# A nanobody against an Avibacterium YbjN domain-containing protein

The target, a YbjN domain-containing protein from Avibacterium: MSNQYTAIELKETLLDQGYREVYIFNEDLVVVKAYGRTYLLGLYPDGDIQILYMLKENSPFSLSKINELNSDYRNASFFTGKDDENTLIVQFTITGLGEKLTPRKVVEGLERADAILRSVDFDDLLD

The starting nanobody, numbered sequentially rather than by an antibody scheme: QVQLQESGGGLVQAGGSLRLSCAASGNIFSIIIMGWYRQAPGKEREFVAAIIFTGSTNYADSVKGRFTISRDNAKNTVYLQMNSLKPEDTAVYYCASWLGDYWGQGTQVTVSS

Modelled complex:
Amino acid sequence: MSNQYTAIELKETLLDQGYREVYIFNEDLVVVKAYGRTYLLGLYPDGDIQILYMLKENSPFSLSKINELNSDYRNASFFTGKDDENTLIVQFTITGLGEKLTPRKVVEGLERADAILRSVDFDDLLD
Amino acid sequence: QVQLQESGGGLVQAGGSLRLSCAASGNIFSIIIMGWYRQAPGKEREFVAAIIFTGSTNYADSVKGRFTISRDNAKNTVYLQMNSLKPEDTAVYYCASWLGDYWGQGTQVTVSS
């Protein structure tokens, strides 16, 4: 028995929940354009869904400021790209803790991601 | 304002290999997902392969196992390794953003029998 959404199932779920721009990238990844941003939703065998957001700047991000920011959020991680300090990756994971995520939990995860991103001053994170 | 420049096309015999490159410049925030498309004369443009900045990939069924897409984020460059080429792979190959906002000018690949 699998707790993992298929990409098709996740797309149908999000469309049913009112999202309008949901695209299947491959069997493990769905792209959602919502709240003025593009989110990548990764599907994991244990049923977790990882939400990724990427922001690239013309200046490097400050690692010390990113470290301080990470202490403010329990379920978001902020980090630079590998060998690319001009890229900030923000990661949110929705965990079912051994159960399949309900459609409401998926939507709440996206809404929380939006709320967190709205609370961050990204320009302040630059060197 | 993204500029995409393909290179590496050419003439090759069936069974051969080519490697295409796509260099991206300008405002690269729109290149989160990059891909290759192709268009043969008289046919519609078709998807070949795509790659996300994290490395996840997608391939058209017609090229799976023969083509490999990769990217070097530090160089803002995407590659398409094409092996076991067939005459039906003959086309102009375009580098593009996956959702179609930016396109290169194309590079010709011709596979002779």

All structures and binding effects described here are computed predictions, and none has been measured.

## CDR2 and the strands around target Phe25

Trial 1. What do the CDR2 swaps I52P and S56R do to the starting design?

Result: Computed binding goes down, so the starting design remains the current lead. There, binder Ile52 rests against target Phe25, Leu29 and Leu40, and binder Ser56 hydrogen-bonds to target Asn26. The variant cannot be placed reliably. Proline may distort the loop, or arginine may crowd it.

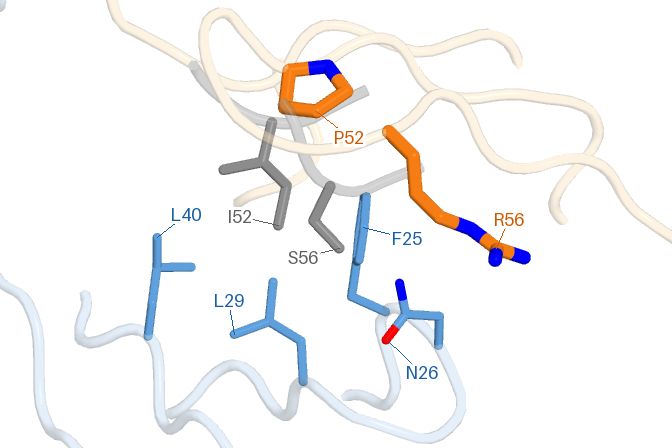
I52P and S56R near target Phe25, Asn26, Leu29 and Leu40, with old side chains gray, new ones orange and target residues blue. The close-ups each come from a single predicted structure, whose polar contacts are dashed; some don't hold up in repeat predictions, and the text doesn't count them.

Trial 2. How does I52T fare alone?

Result: It is predicted to boost binding and joins the current lead. Threonine keeps target Phe25 and Leu40 but gives up Leu29, while binder Ile33 gains contact with target Leu40. The shorter branched side chain may let the neighbouring loop settle closer.

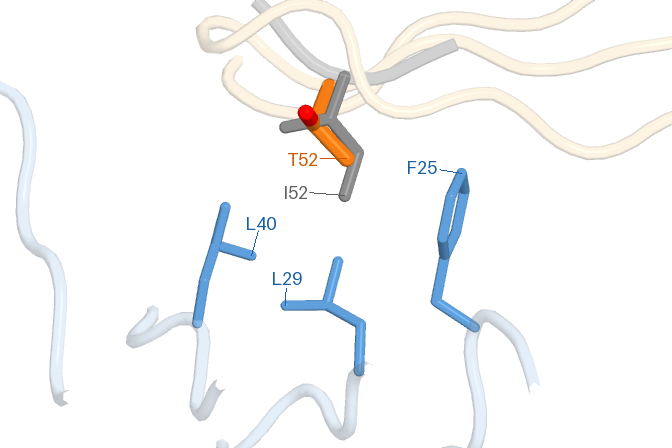
I52T beside target Phe25, Leu29 and Leu40.

Trial 3. What follows from I33Y, F53N and L99D, one swap in each CDR?

Result: Computed binding goes down sharply. In the current lead, binder Ile33 contacts target Phe25, Val31 and Leu40; binder Phe53 meets target Leu40, Met54 and Ile89; and binder Leu99 lies against target Tyr23 and Lys33. No dependable pose emerges for the variant. Adding polar groups to this largely hydrophobic surface is a plausible cause, though no single swap can be blamed.

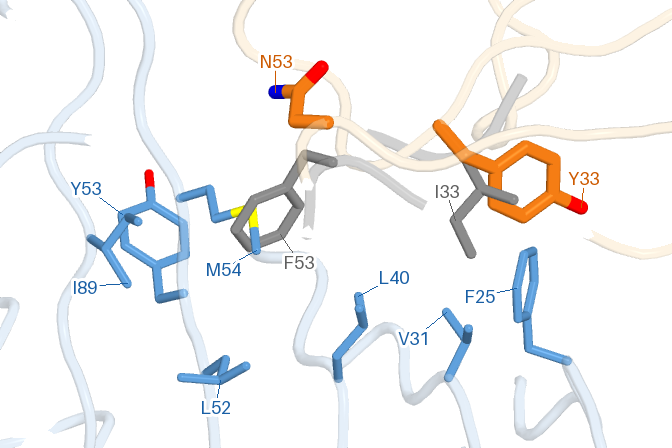
I33Y and F53N with target residues including Phe25, Val31, Leu40, Met54 and Ile89.

Trial 4. What happens with A50V and S56K in CDR2?

Result: The pair is predicted to diminish binding greatly. Binder Ala50 had sat against target Phe25, with binder Ser56 bonded to target Asn26. Both replacements are larger, but the variant's position is too uncertain to show whether either clashes.

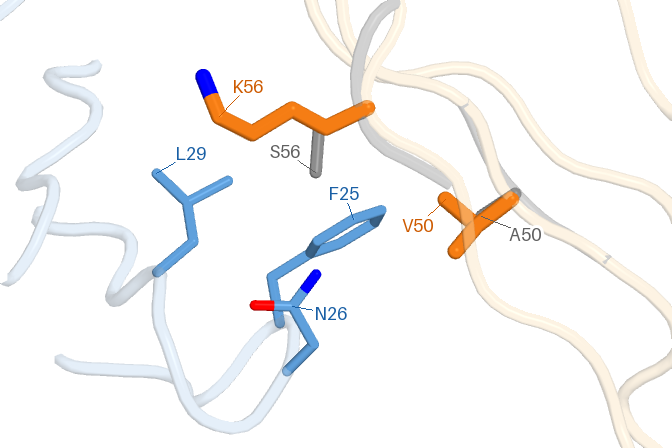
S56K and A50V laid onto the earlier pose, near target Phe25, Asn26 and Leu29.

Trial 5. What does A50V do by itself?

Result: Computed binding again goes far down, without a trustworthy pose. Valine alone is enough for a large loss, which suggests that alanine's methyl group already fills the space beside target Phe25. The effect of S56K remains unknown.

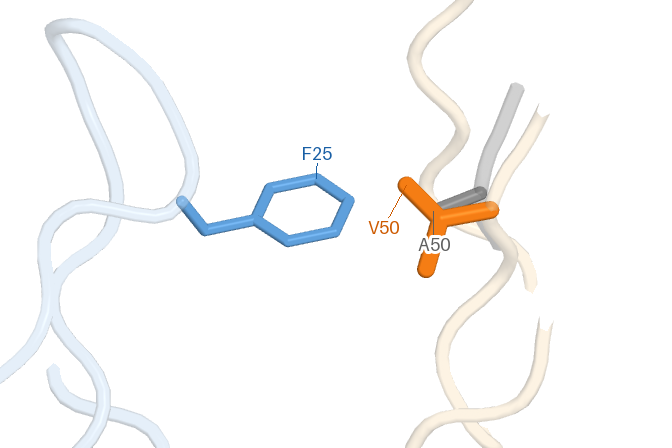
A50V next to target Phe25.

## CDR1 and its neighbouring loops

Trial 6. How does the CDR1 swap I28L compare with the current lead?

Result: Computed binding is essentially unchanged, and the swap is not kept. Leucine leans on target Lys56 as isoleucine did, so branching seems to matter little here.

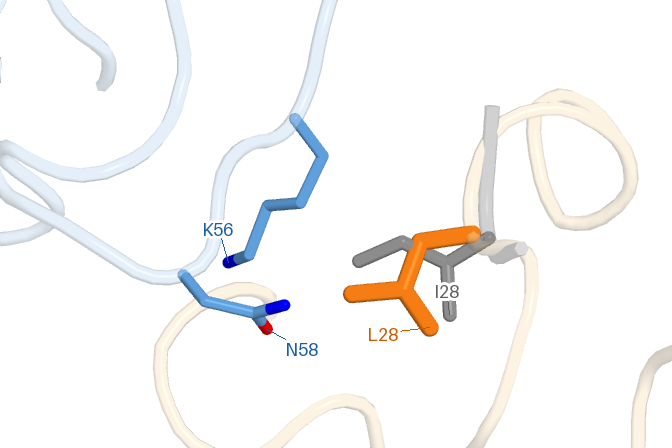
I28L near target Lys56 and Asn58.

Trial 7. What is the effect of I51Y in CDR2?

Result: It is predicted to diminish binding severely. Binder Ile51 only grazes target Phe25, and the variant has no reliable placement, so contacts do not explain the loss. This position usually points into a nanobody's own core, where tyrosine could disturb the support for CDR2.

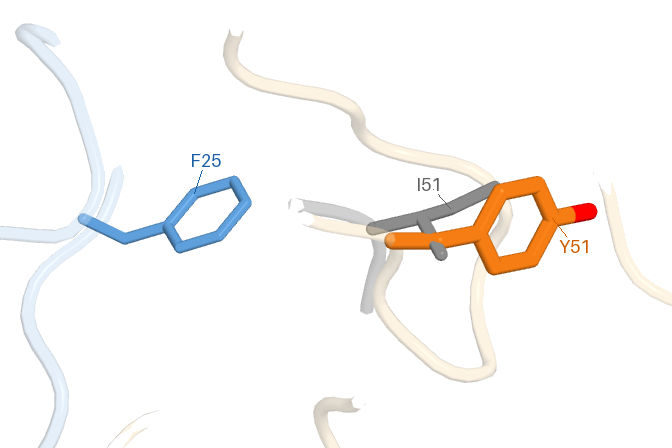
I51Y with target Phe25.

Trial 8. What comes of I32P in CDR1 with D101E in CDR3?

Result: Computed binding goes up strongly, and both swaps enter the current lead. Binder Pro32 keeps isoleucine's contacts with target Thr38 and Leu40 but loses Met54. Binder Glu101 preserves aspartate's salt bridge to target Lys33. Nearby, binder Ser30 gains a hydrogen bond to the backbone of target Lys56, while binder Phe29 leaves target Leu55. Proline may hold CDR1 in a useful shape, or glutamate may reach the lysine more comfortably; the trial cannot separate them.

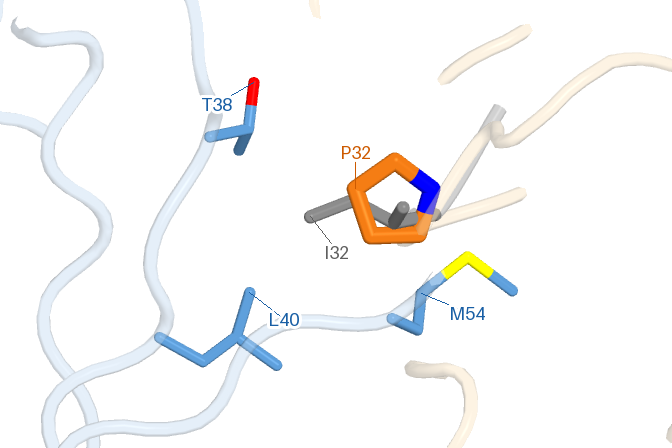
I32P beside target Thr38, Leu40 and Met54.

Trial 9. What about I28L together with T52V?

Result: Computed binding holds about level, and neither swap is retained. Binder Ile28 now touches target Lys56, Glu57 and Asn58, of which leucine keeps only Glu57. Binder Val52 stays on target Phe25 but trades Leu40 for Leu29, and binder Ile33 loses target Val31. Valine is close to threonine in shape, so size may matter more than the hydroxyl.

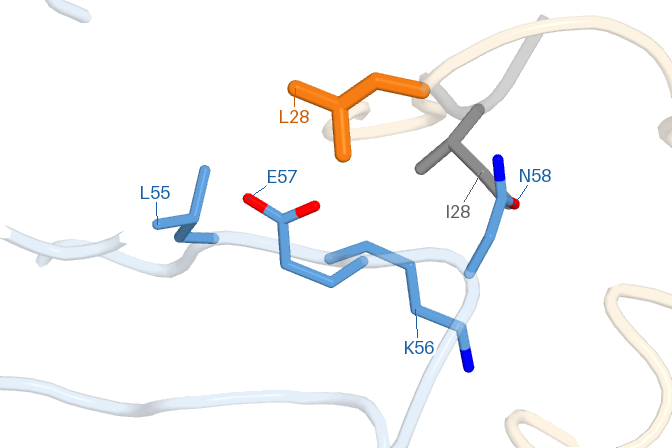
I28L near target Leu55, Lys56, Glu57 and Asn58.

## The loops facing target Tyr23 to Leu40

Trial 10. How do S56L and T57M in CDR2 fare with W98M in CDR3?

Result: Together they are predicted to diminish binding substantially. Binder Leu56 meets target Phe25 and Leu29 in place of serine's hydrogen bond to Asn26, and binder Met57 loses threonine's backbone bond to that same residue. Binder Met98 retains target Phe25 and Val31 but lacks tryptophan's reach to Tyr23 and Ile24. Binder Ile28 also leaves target Lys56. The new hydrophobic contacts apparently cannot make up for the lost bonds and broad ring.

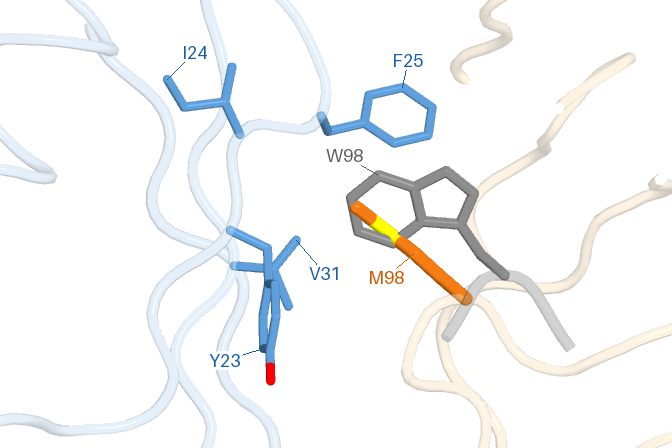
W98M against target Tyr23, Ile24, Phe25 and Val31.

Trial 11. What do T52R and S56G do in CDR2?

Result: Computed binding goes down steeply, and the complex cannot be modelled with confidence. Binder Thr52 had fitted against target Phe25 and Leu40, an unpromising place for a long, charged arginine. Glycine also removes the binder Ser56 hydroxyl that bonded to target Asn26 and may loosen the loop.

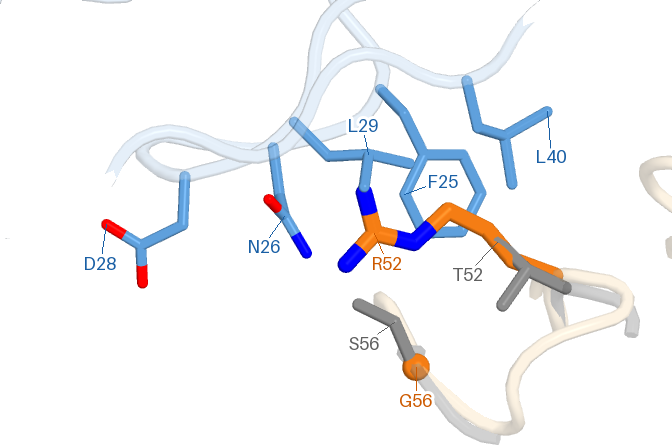
T52R and S56G laid onto the earlier pose, near target Phe25, Asn26, Asp28, Leu29 and Leu40.

Trial 12. What follows from F29S and P32A in CDR1, plus T52I?

Result: The combination is predicted to diminish binding. Binder Ser29 bonds to the backbone of target Lys56, which phenylalanine only brushed, but binder Ser30 loses its own bond there. Binder Ala32 gives up proline's contacts with target Thr38 and Leu40 and just skims Met54. Binder Ile52 regains target Leu29, yet it reverses the favorable swap of trial 2, so it may share responsibility.

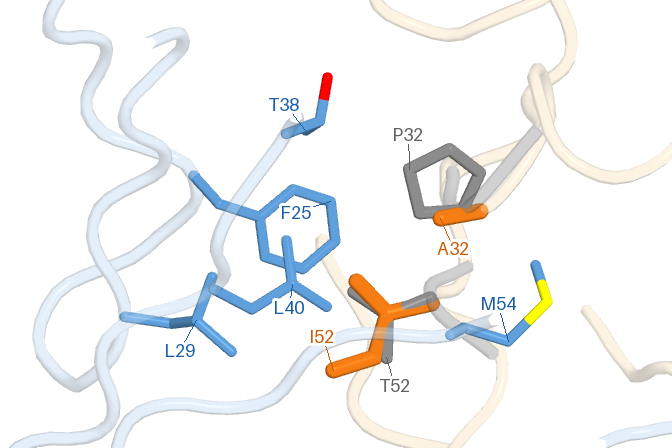
T52I and P32A among target Phe25, Leu29, Thr38, Leu40 and Met54.

Trial 13. How does the design respond to S56M and N58L in CDR2, with L99W in CDR3?

Result: Computed binding goes down by a wide margin. Binder Met56 lies against target Phe25, Asn26 and Leu29 without serine's hydrogen bond. Binder Leu58 still touches target Phe25 but cannot make asparagine's bond to its backbone. Binder Trp99 adds target Val31 and Thr38 to leucine's Tyr23 and Lys33, while binder Trp98 loses target Ile24. Extra bulk seems a poor exchange for hydrogen bonds along this strand.

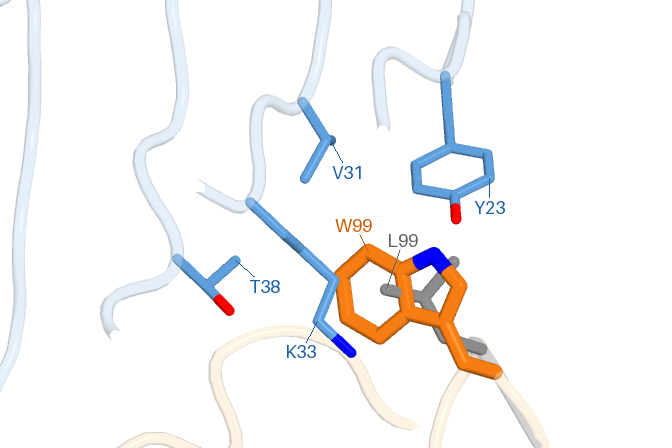
L99W with target Tyr23, Val31, Lys33 and Thr38.

## CDR1 and CDR2 across the target's strands

Trial 14. What is the effect of P32S with T52I?

Result: These swaps are predicted to diminish binding markedly. Binder Ser32 contacts target Met54 instead of Thr38 and Leu40, and binder Ile52 again adds target Leu29. As in trial 12, binder Ser30 loses its bond to target Lys56. This fits the idea that proline organizes CDR1, although T52I accompanies both of its replacements.

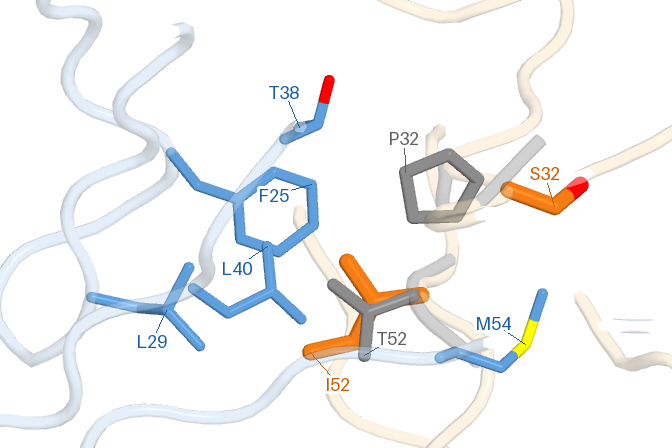
T52I and P32S near target Phe25, Leu29, Thr38, Leu40 and Met54.

Trial 15. What happens with I28Q, A50L and W98V, one in each CDR?

Result: Computed binding goes far down, and no credible pose is found. Binder Ile28 had contacted target Lys56, Glu57 and Asn58, while binder Ala50 and Trp98 both met target Phe25. Leucine probably overfills position 50, as valine seemed to. Valine at 98 is also unlikely to cover target Tyr23, Ile24, Phe25 and Val31 as tryptophan does.

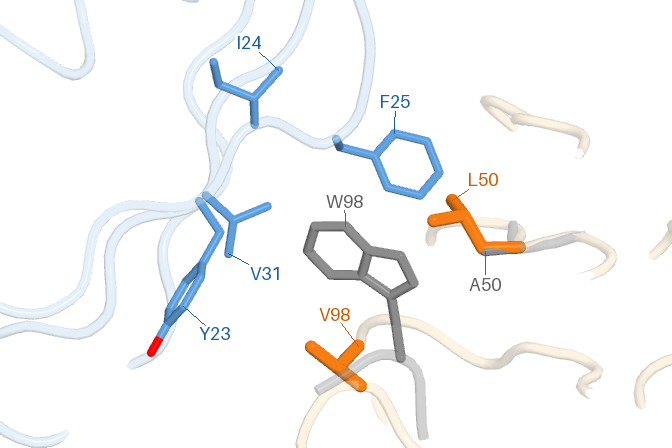
W98V and A50L laid onto the earlier pose, with target Tyr23, Ile24, Phe25 and Val31.

Trial 16. What does the CDR2 swap T57K do alone?

Result: Computed binding goes down. Binder Lys57 makes only glancing contact with target Phe25 and Asn26, and threonine's backbone bond to Asn26 disappears. Binder Ser56 loses its bond to that residue too, and binder Ile28 leaves target Lys56. Since lysine has the same backbone groups, the swap probably acts by shifting the loop.

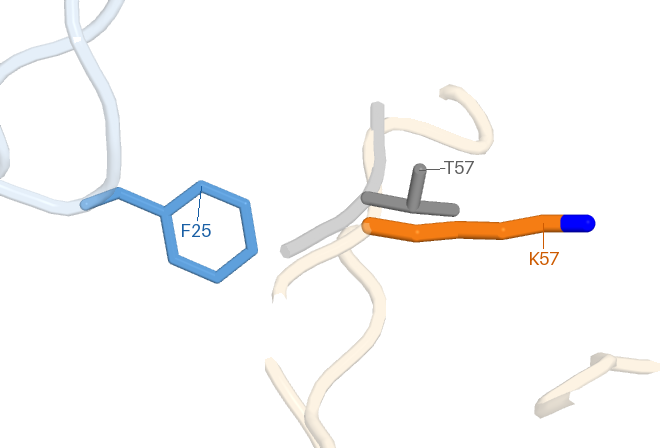
T57K near target Phe25.

Trial 17. How do I28L and F29N in CDR1 fare with T54I in CDR2?

Result: They are predicted to boost binding and pass into the current lead. Binder Asn29, replacing a barely engaged phenylalanine, contacts target Leu55 and Lys56 and bonds to the Lys56 backbone. Binder Ile54 settles against target Leu40 and Leu52, where threonine only brushed Leu52. Binder Leu28 keeps target Lys56 but loses Glu57 and Asn58, and the hydrogen bonds from binder Ser30 and Ser56 disappear. I28L made little difference earlier, so the other swaps are likelier contributors, though neither is isolated.

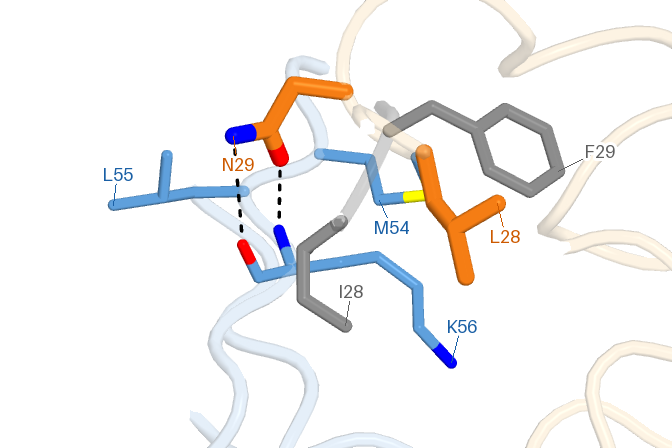
I28L and F29N near target Met54, Leu55 and Lys56, with the old binder laid onto the new pose.

## The complex as a whole

The best design overall comes from trial 17 and carries I28L, F29N, I32P, I52T, T54I and D101E. Its interface is modelled confidently, and its computed binding is far above that of the starting nanobody.

Its sequence: QVQLQESGGGLVQAGGSLRLSCAASGNLNSIPIMGWYRQAPGKEREFVAAITFIGSTNYADSVKGRFTISRDNAKNTVYLQMNSLKPEDTAVYYCASWLGEYWGQGTQVTVSS

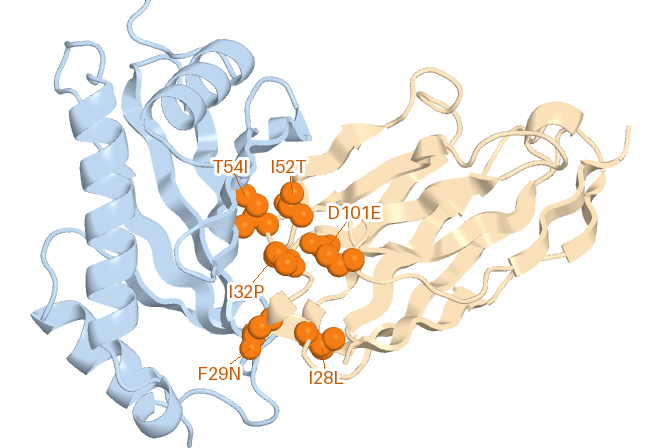
The whole final complex, with the target pale blue, the binder pale orange and side chains that differ from the start as orange spheres.

## What this target wants from a binder

The predictions favor close hydrophobic packing around target Phe25 and Leu40. On the binder, that means alanine at 50, a small branched threonine or valine at 52, and tryptophan at 98 spanning target Tyr23 to Val31. Binder Ile33, Phe53, Ile54 and Leu99 extend this surface, though none is tested alone.

Around it, the favored design has polar anchors. Binder Thr57 and Asn58 hydrogen-bond to target Asn26 and Phe25, binder Glu101 pairs with target Lys33, and binder Asn29 joins framework Asn73 and Asn76 in bonding to target Lys56. Proline appears to suit binder position 32, while 28 accepts isoleucine or leucine.

The predictions argue against enlarging binder Ala50, or placing tyrosine at 51 or lysine at 57. They also disfavor combinations that put charge on the hydrophobic patch or trade CDR2's hydrogen bonds for bulk. Binder Ser56 is prudent to keep, although it is never swapped alone and its hydrogen bond is absent from the best design.